# Minibinder design against a Nitrososphaeria phosphoribosyltransferase

Target sequence: MDISFKKNLKCTDKEIILNWNDIDKLIECICRKIKIKLENVLKEYEIIAITNGGIIPATIISYSLGINIINLFPIINKKIIHEKMPFFDKTKRYLLIDEIYDTGKTFKKTSRCLKLINHLDIFLVKRYNTNSSNNQIYGKILDDHRWVVFPWEKTVIN

Starting binder: KAITFRQFSDFDDAEILLALAEMAIYALKSKSKFAPAILELAKQNGINLKDLAKHRKFKKDLRKRRRRKKKKKKKK

A model of the two together, with the target as the first chain:
Amino acid sequence: MDISFKKNLKCTDKEIILNWNDIDKLIECICRKIKIKLENVLKEYEIIAITNGGIIPATIISYSLGINIINLFPIINKKIIHEKMPFFDKTKRYLLIDEIYDTGKTFKKTSRCLKLINHLDIFLVKRYNTNSSNNQIYGKILDDHRWVVFPWEKTVIN
Amino acid sequence: KAITFRQFSDFDDAEILLALAEMAIYALKSKSKFAPAILELAKQNGINLKDLAKHRKFKKDLRKRRRRKKKKKKKK
Repeated sequence: MDISFKKNLKCTDKEIILNWNDIDKLIECICRKIKIKLENVLKEYEIIAITNGGIIPATIISYSLGINIINLFPIINKKIIHEKMPFFDKTKRYLLIDEIYDTGKTFKKTSRCLKLINHLDIFLVKRYNTNSSNNQIYGKILDDHRWVVFPWEKTVIN
Repeated sequence: KAITFRQFSDFDDAEILLALAEMAIYALKSKSKFAPAILELAKQNGINLKDLAKHRKFKKDLRKRRRRKKKKKKKK
């Protein structure tokens, strides 16, 4: 665990509160890992964003990496909405993006649906170091049970 | 460079617009190296950055979505 990053997180009794500087650092870390892993084949990739929470991280990563196609994987109220599913090409490679890996249920359900689709699992933070896979790229393990609040969930206008 | 969102239907562009608006607000208040690109993406998708955060309906929709997310459940 990155001691510097943990010391700088804003926390209450019930919440871990990420600010936009935290997001910038997580995105920089994740994009560096993606570039190292994929190198010149990165240009062949498309993004899959898990809806609700994955859209904002996916958009930032899309811009950072120059990947200009984001396929929305529609989950509403923890259920896959099959009638809104885009076409996935079995010959393509994908970055499957969400904001957090908590219990892994969402990624498990989504990956089962994408079983024949080549993809890497990308998330900003992982709650605990469980269900490890070489197919995962993330910024930081929280090792903390508290509810994570992302800055886009607390939109502040000055 | 334009970002293309794909889904099976053109239903529910509101989720995409809300995500882009939240990112645009982030970009206006941030020194992030991603901010110029995010602002250009919002502009290309028809988001008026000067009025977006002050629009009553948009603020109400963001608040409603936030209250639903605050229920005592882990996200994933």

Nothing was measured in the lab: all structures were predicted, and each effect was judged by how the modelled interface scored.

## 1. L18H, M23L, K71V, K75R

With L18H, M23L, K71V and K75R, the candidate scored above the starting design and became the running best. The binding pose shifted. In the binder's first helix, Leu23 kept methionine's packing against target Ile56 and Thr59 and added Ile60, a patch suited to a branched hydrophobic side chain. His18 grazed target Trp152, whereas leucine had made no lasting contact.

In the tail, Val71 gave up a faint contact with target Trp147. Arg75 packed against target Asp102 and Trp147, which lysine had only brushed, and hydrogen-bonded to the His145 backbone despite the nearby positive charge of Arg127. No single substitution could be credited.

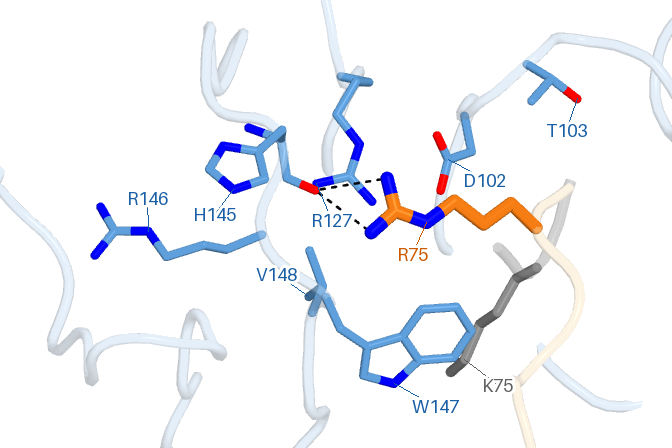
K75R near target Asp102, Arg127, His145 and Trp147, with the old side chain gray, the new one orange and target residues blue. Here and below, any dashes link polar atoms that lie close in one sampled model; only those that persist from model to model count as bonds in the text.

## 2. I16E, F34Y

The pair I16E and F34Y ranked lower than the running best and was dropped. Ile16, in the first helix, had rested on target Ile55 and Leu72, and Phe34, in the second, on Tyr63 and Ser64. The candidate could not be placed reliably, so its new contacts were unknown. A charge against hydrophobic residues was a plausible cost, though the added hydroxyl could also have mattered.

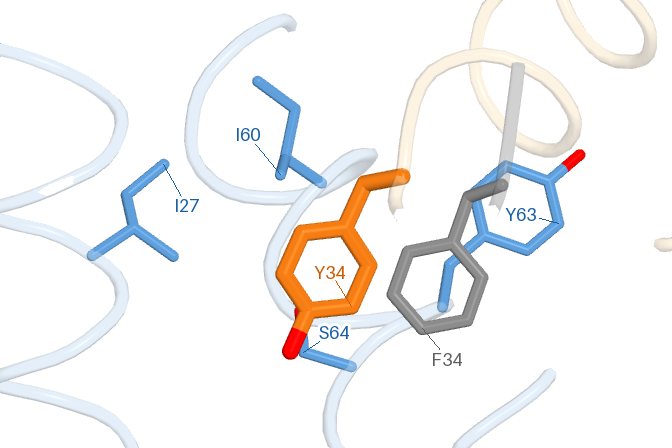
F34Y near target Ile27, Ile60, Tyr63 and Ser64, with the variant overlaid on the earlier pose.

## 3. K76L

K76L, at the binder's C-terminus, left the score essentially unchanged and was not kept. Lys76 had formed salt bridges with target Asp98 and Glu99 and hydrogen bonds along Thr103 to Lys105. Leucine merely brushed Asp102. These polar contacts apparently counted for little, perhaps because the lysine-rich tail was flexible.

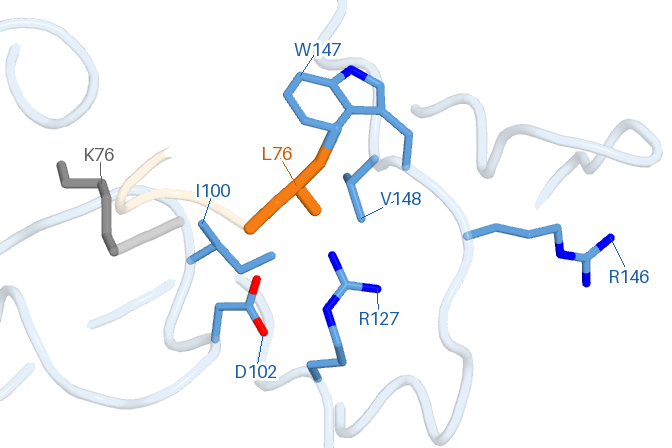
K76L near target Ile100, Asp102, Arg127 and Trp147, with the old binder overlaid on the new pose.

## 4. T4I

The modelled interface improved with T4I, which was carried forward. Both residues made the same backbone hydrogen bonds from the binder's strand to target Asn68 and Ile70, so direct contacts did not explain the gain. Isoleucine favors strands and may have steadied this pairing. Elsewhere, binder Ala2, Lys29 and Lys59 gained hydrogen bonds to target Asn68, Asn158 and Trp152, respectively.

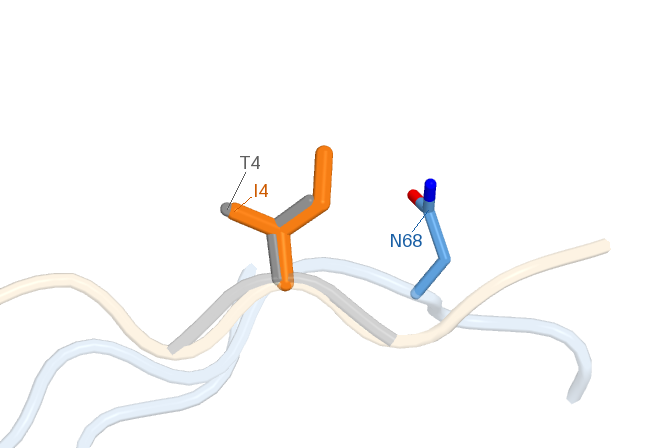
T4I beside target Asn68.

## 5. Y26D, I38L

Combining Y26D with I38L was predicted to weaken binding greatly, and both were discarded. Tyr26, in the first helix, had packed against target Trp20, Asp24 and Ile60 and hydrogen-bonded to Asp24. Aspartate kept only a slight touch on Trp20. The pose shifted, and position 38 in the second helix moved from target Tyr63 to Trp20 and Ile56. Replacing a broad ring with an acid near Asp24 was the likelier cause, although it was not tested alone.

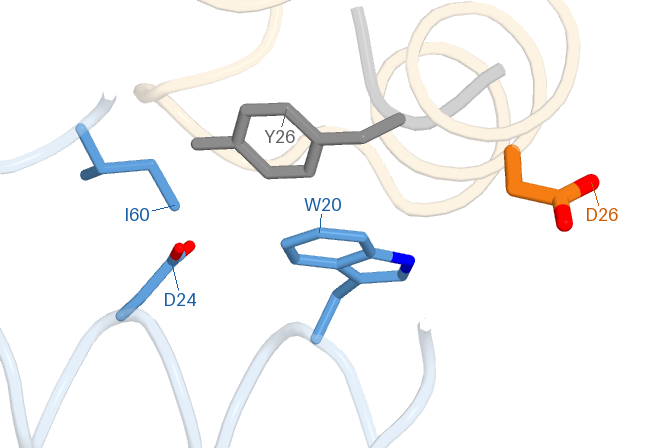
Y26D near target Trp20, Asp24 and Ile60.

## 6. F8W, S30T

The candidate carrying F8W and S30T outperformed the running best in silico and replaced it. In the loop after the strand, Phe8 had contacted target Glu83 and Lys84, whereas Trp8 found no stable partner. Thr30, just past the first helix, packed against target Trp20, where serine had made no lasting contact. Its extra methyl group may have helped, but the two effects were not separated.

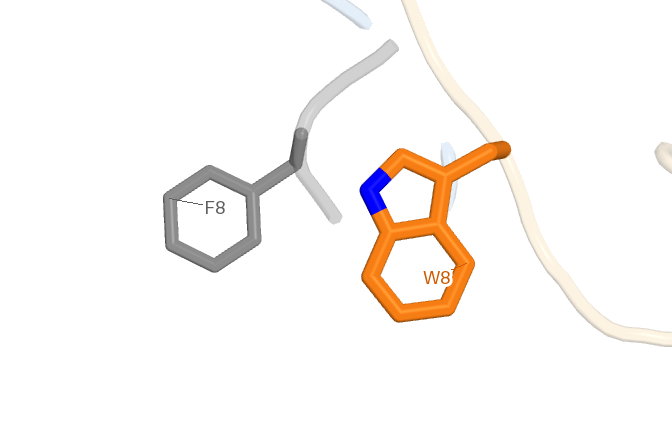
F8W with the old binder overlaid on the new pose and no target residue close enough to be drawn.

## 7. Q7Y, F11Y

Q7Y and F11Y together ranked higher, giving a new running best. In the same loop, Gln7 had touched target Pro86 and Phe11 had grazed Lys84. Both tyrosines instead packed against target Leu72, and Tyr11 hydrogen-bonded to Asn52. Binder Trp8 also settled against target Thr51, Leu72 and Phe73. The rings appeared to work as a cluster, covering a hydrophobic patch while a hydroxyl met its polar edge.

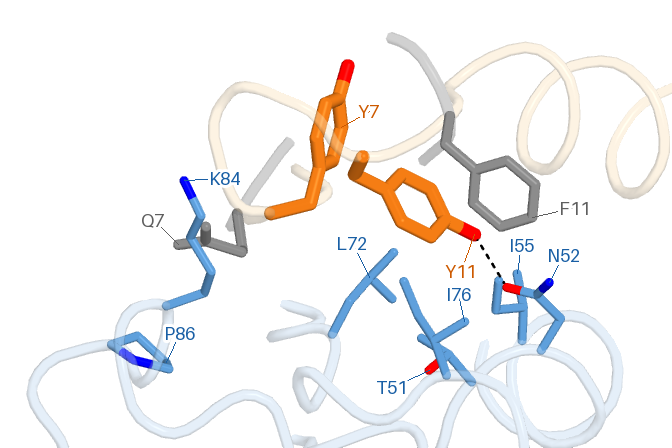
F11Y and Q7Y near target Thr51, Asn52, Leu72, Lys84 and Pro86.

## 8. A19M, K73R

With A19M and K73R, the modelled interface deteriorated sharply, and neither was kept. Ala19, in the first helix, had packed against target Ile56, and methionine also reached Asn52 and Ile55. In the tail, Arg73 retained lysine's contact with target Trp147 and added salt bridges to Glu99 and Glu153. Against these gains, binder Ala2, Glu15 and Thr30 lost contacts, suggesting a less favorable overall fit.

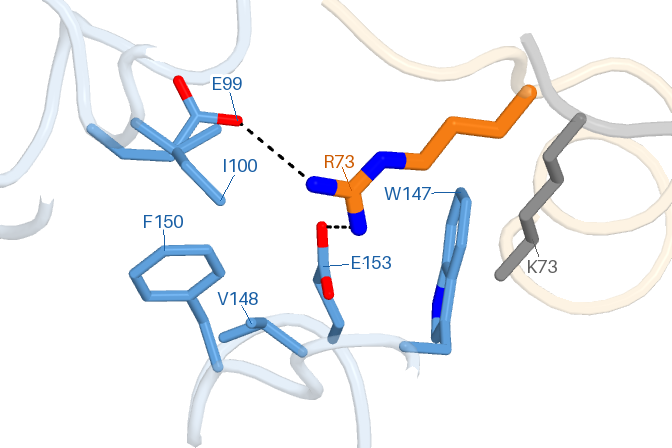
K73R near target Glu99, Trp147 and Glu153.

## 9. A19M, K72I

Pairing A19M with K72I scored far below the running best, which stayed in place. Met19 extended beyond target Ile56 to Asn52 and Trp152, while binder Lys29 lost its hold on target Asn158. Neither lysine nor isoleucine at tail position 72 made lasting contact, so suspicion fell on methionine.

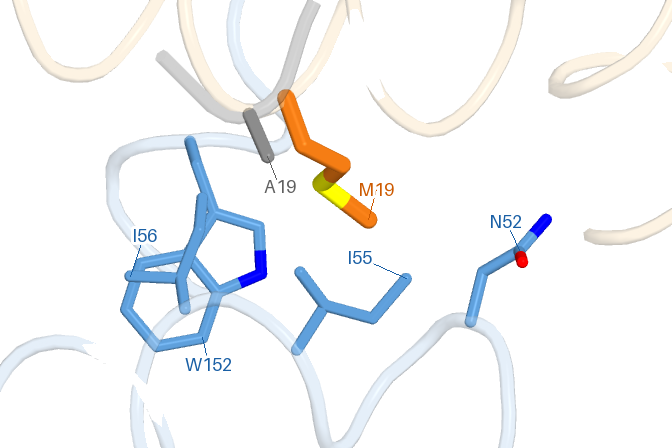
A19M near target Asn52, Ile55, Ile56 and Trp152.

## 10. A19M

A19M alone also ranked far lower and was rejected, showing that it was sufficient for a large loss. Methionine again added target Asn52 and Ile55 to alanine's contact with Ile56. However, binder Glu15 and Glu22, a helical turn to either side, lost their packing against target Asn52 and Trp20. The long side chain probably kept the helix from seating closely.

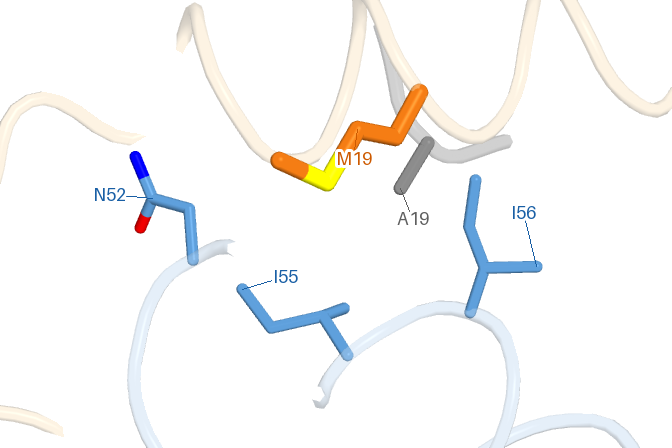
A19M near target Asn52, Ile55 and Ile56.

## 11. Y11L

Y11L underperformed in silico, so tyrosine stayed. Leucine contacted target Lys84 in place of Asn52 and Leu72, and binder Trp8 came away from target Thr51, Leu72 and Phe73. Lacking both ring and hydroxyl, leucine seemed unable to support the aromatic cluster.

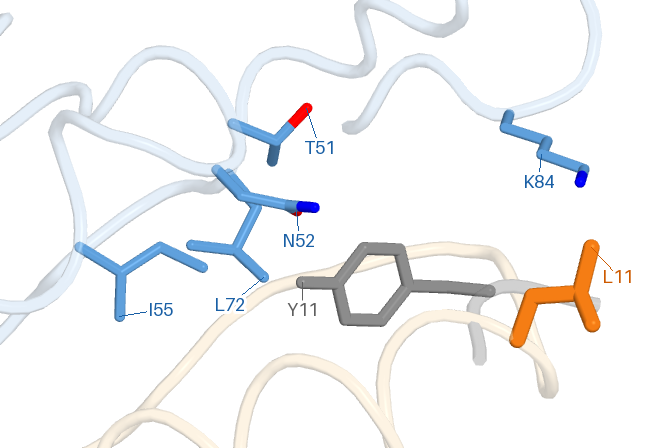
Y11L near target Thr51, Asn52, Leu72 and Lys84.

## 12. Y11F, I38V, L52F, R63F

The set Y11F, I38V, L52F and R63F was predicted to weaken binding substantially and was not adopted. Phe11 still packed against target Leu72 but could not hydrogen-bond to Asn52. The shorter Val38 lost target Tyr63. In the third helix, Phe52 lost leucine's faint contact with target Ile157, and Phe63 lost arginine's packing on Thr155 and hydrogen bond to the Glu153 backbone. Any of these losses could have contributed.

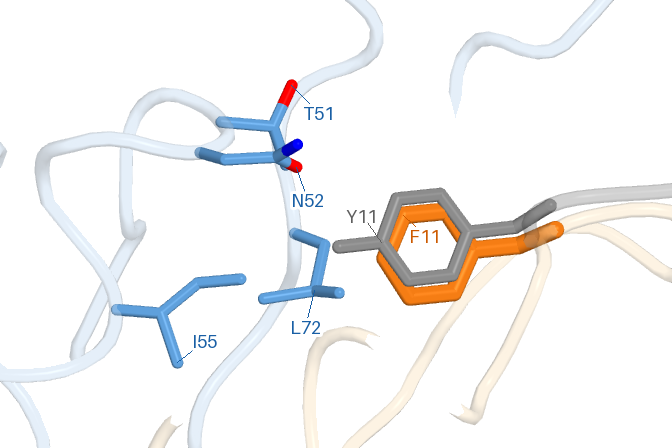
Y11F near target Thr51, Asn52, Ile55 and Leu72.

## 13. K73R

On its own, K73R scored level with the running best and was not retained. Arginine lay against target Trp147 as lysine had, without the salt bridges seen in candidate 8. Either long, positive side chain appeared to suit that aromatic surface.

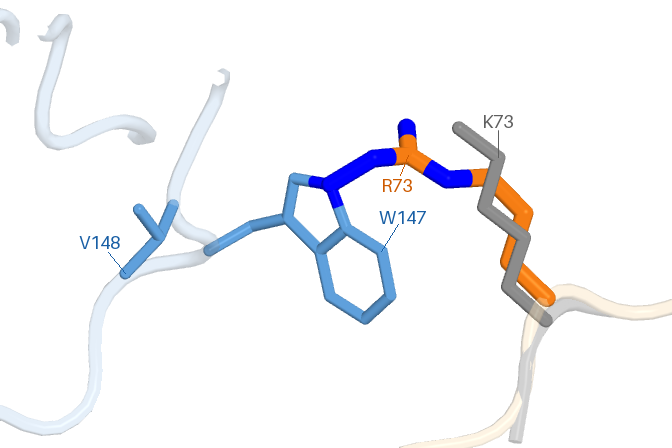
K73R beside target Trp147 and Val148.

## 14. A19M, A37D

A candidate with A19M and A37D scored below the running best and was set aside. Met19 added target Ile55 to its Ile56 contact, while binder Lys29 and Thr30 lost contacts with target Asn158 and Asn21. Asp37, in the second helix, packed against target Tyr63 just as alanine had. The loss fitted crowding at position 19, though the contacts did not explain why it was milder here.

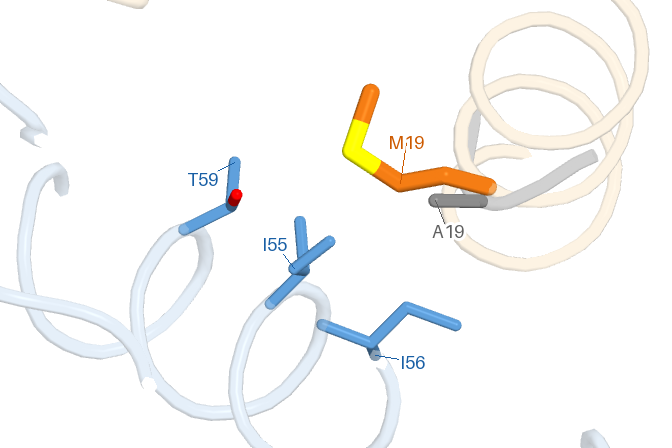
A19M near target Ile55, Ile56 and Thr59.

## 15. K1M, K73R

K1M with K73R made no appreciable difference to the ranking, and the running best stood. At the N-terminus, lysine had grazed target Asn68, whereas methionine packed against Tyr63, Gly66 and Asn68. Position 73 stayed on target Trp147. Extra packing at this probably mobile chain end seemed to add little.

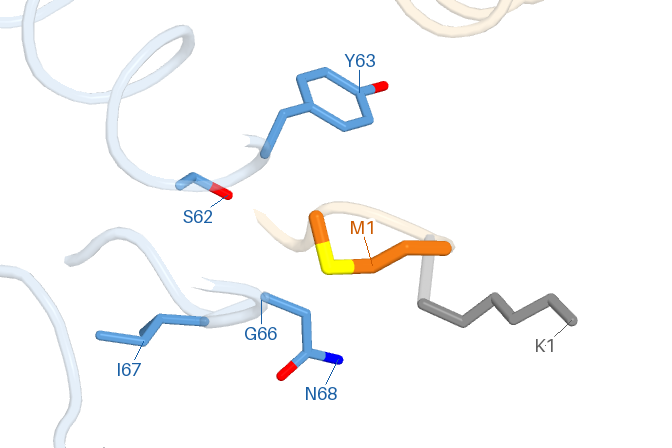
K1M near target Tyr63, Gly66 and Asn68.

## 16. K1R, Y11N, F34H, R75Y

The modelled interface deteriorated with K1R, Y11N, F34H and R75Y, and none was kept. Arg1 brushed target Tyr63 instead of Asn68. His34 preserved packing on target Tyr63 and Ser64 and added a hydrogen bond to Ser64. Tyr75 traded target Asp102, His145 and Trp147 for Lys78. Asn11 lost target Asn52 and Leu72, and binder Trp8 again left its patch. That resemblance to Y11L implicated position 11 without isolating it.

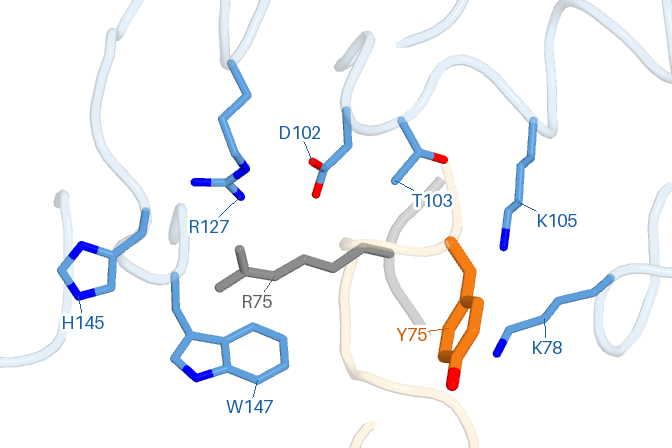
R75Y near target Lys78, Asp102, His145 and Trp147.

## Overall best design

Candidate 7 was the overall best, ranking far above the starting design with a confidently predicted interface. It carried T4I, Q7Y, F8W, F11Y, L18H, M23L, S30T, K71V and K75R.

Final binder: KAIIFRYWSDYDDAEILHALAELAIYALKTKSKFAPAILELAKQNGINLKDLAKHRKFKKDLRKRRRRKKVKKKRK

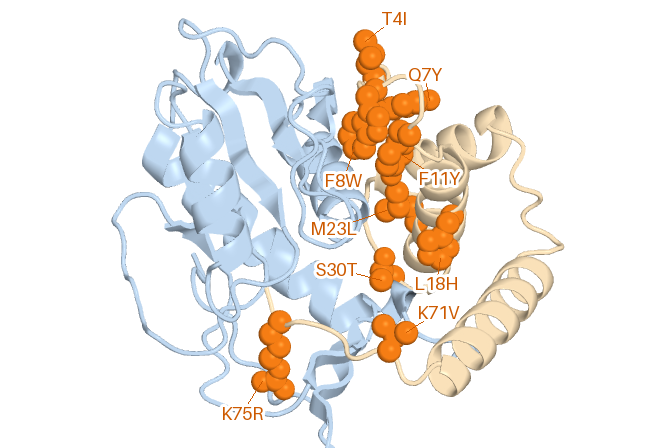
The final complex, with the target pale blue, the binder pale orange and side chains that differ from the start as orange spheres.

## What the target wants from a binder

The predictions favored a binder strand paired with target Asn68, Ile70 and Leu72, with isoleucine at position 4. They also favored an aromatic loop over target Leu72, made of Tyr7, Trp8 and especially Tyr11, which reached target Asn52.

Along the binder's first helix, the preferred pattern was a small Ala19 against target Ile56, hydrophobic Leu23 against Ile56, Thr59 and Ile60, and Tyr26 followed by Thr30 against Trp20 and Asp24. Binder Phe34 and Ile38 covered target Tyr63, while Arg63 and Arg75 hydrogen-bonded to target backbone. Apart from Ala19, support for these came from combined substitutions.

The predictions argued most clearly against methionine at binder position 19 and against removing Tyr11, and more tentatively against acids at 16 or 26. Changes at positions 1, 73 and 76 made little difference, and more contacts did not by themselves mean stronger predicted binding.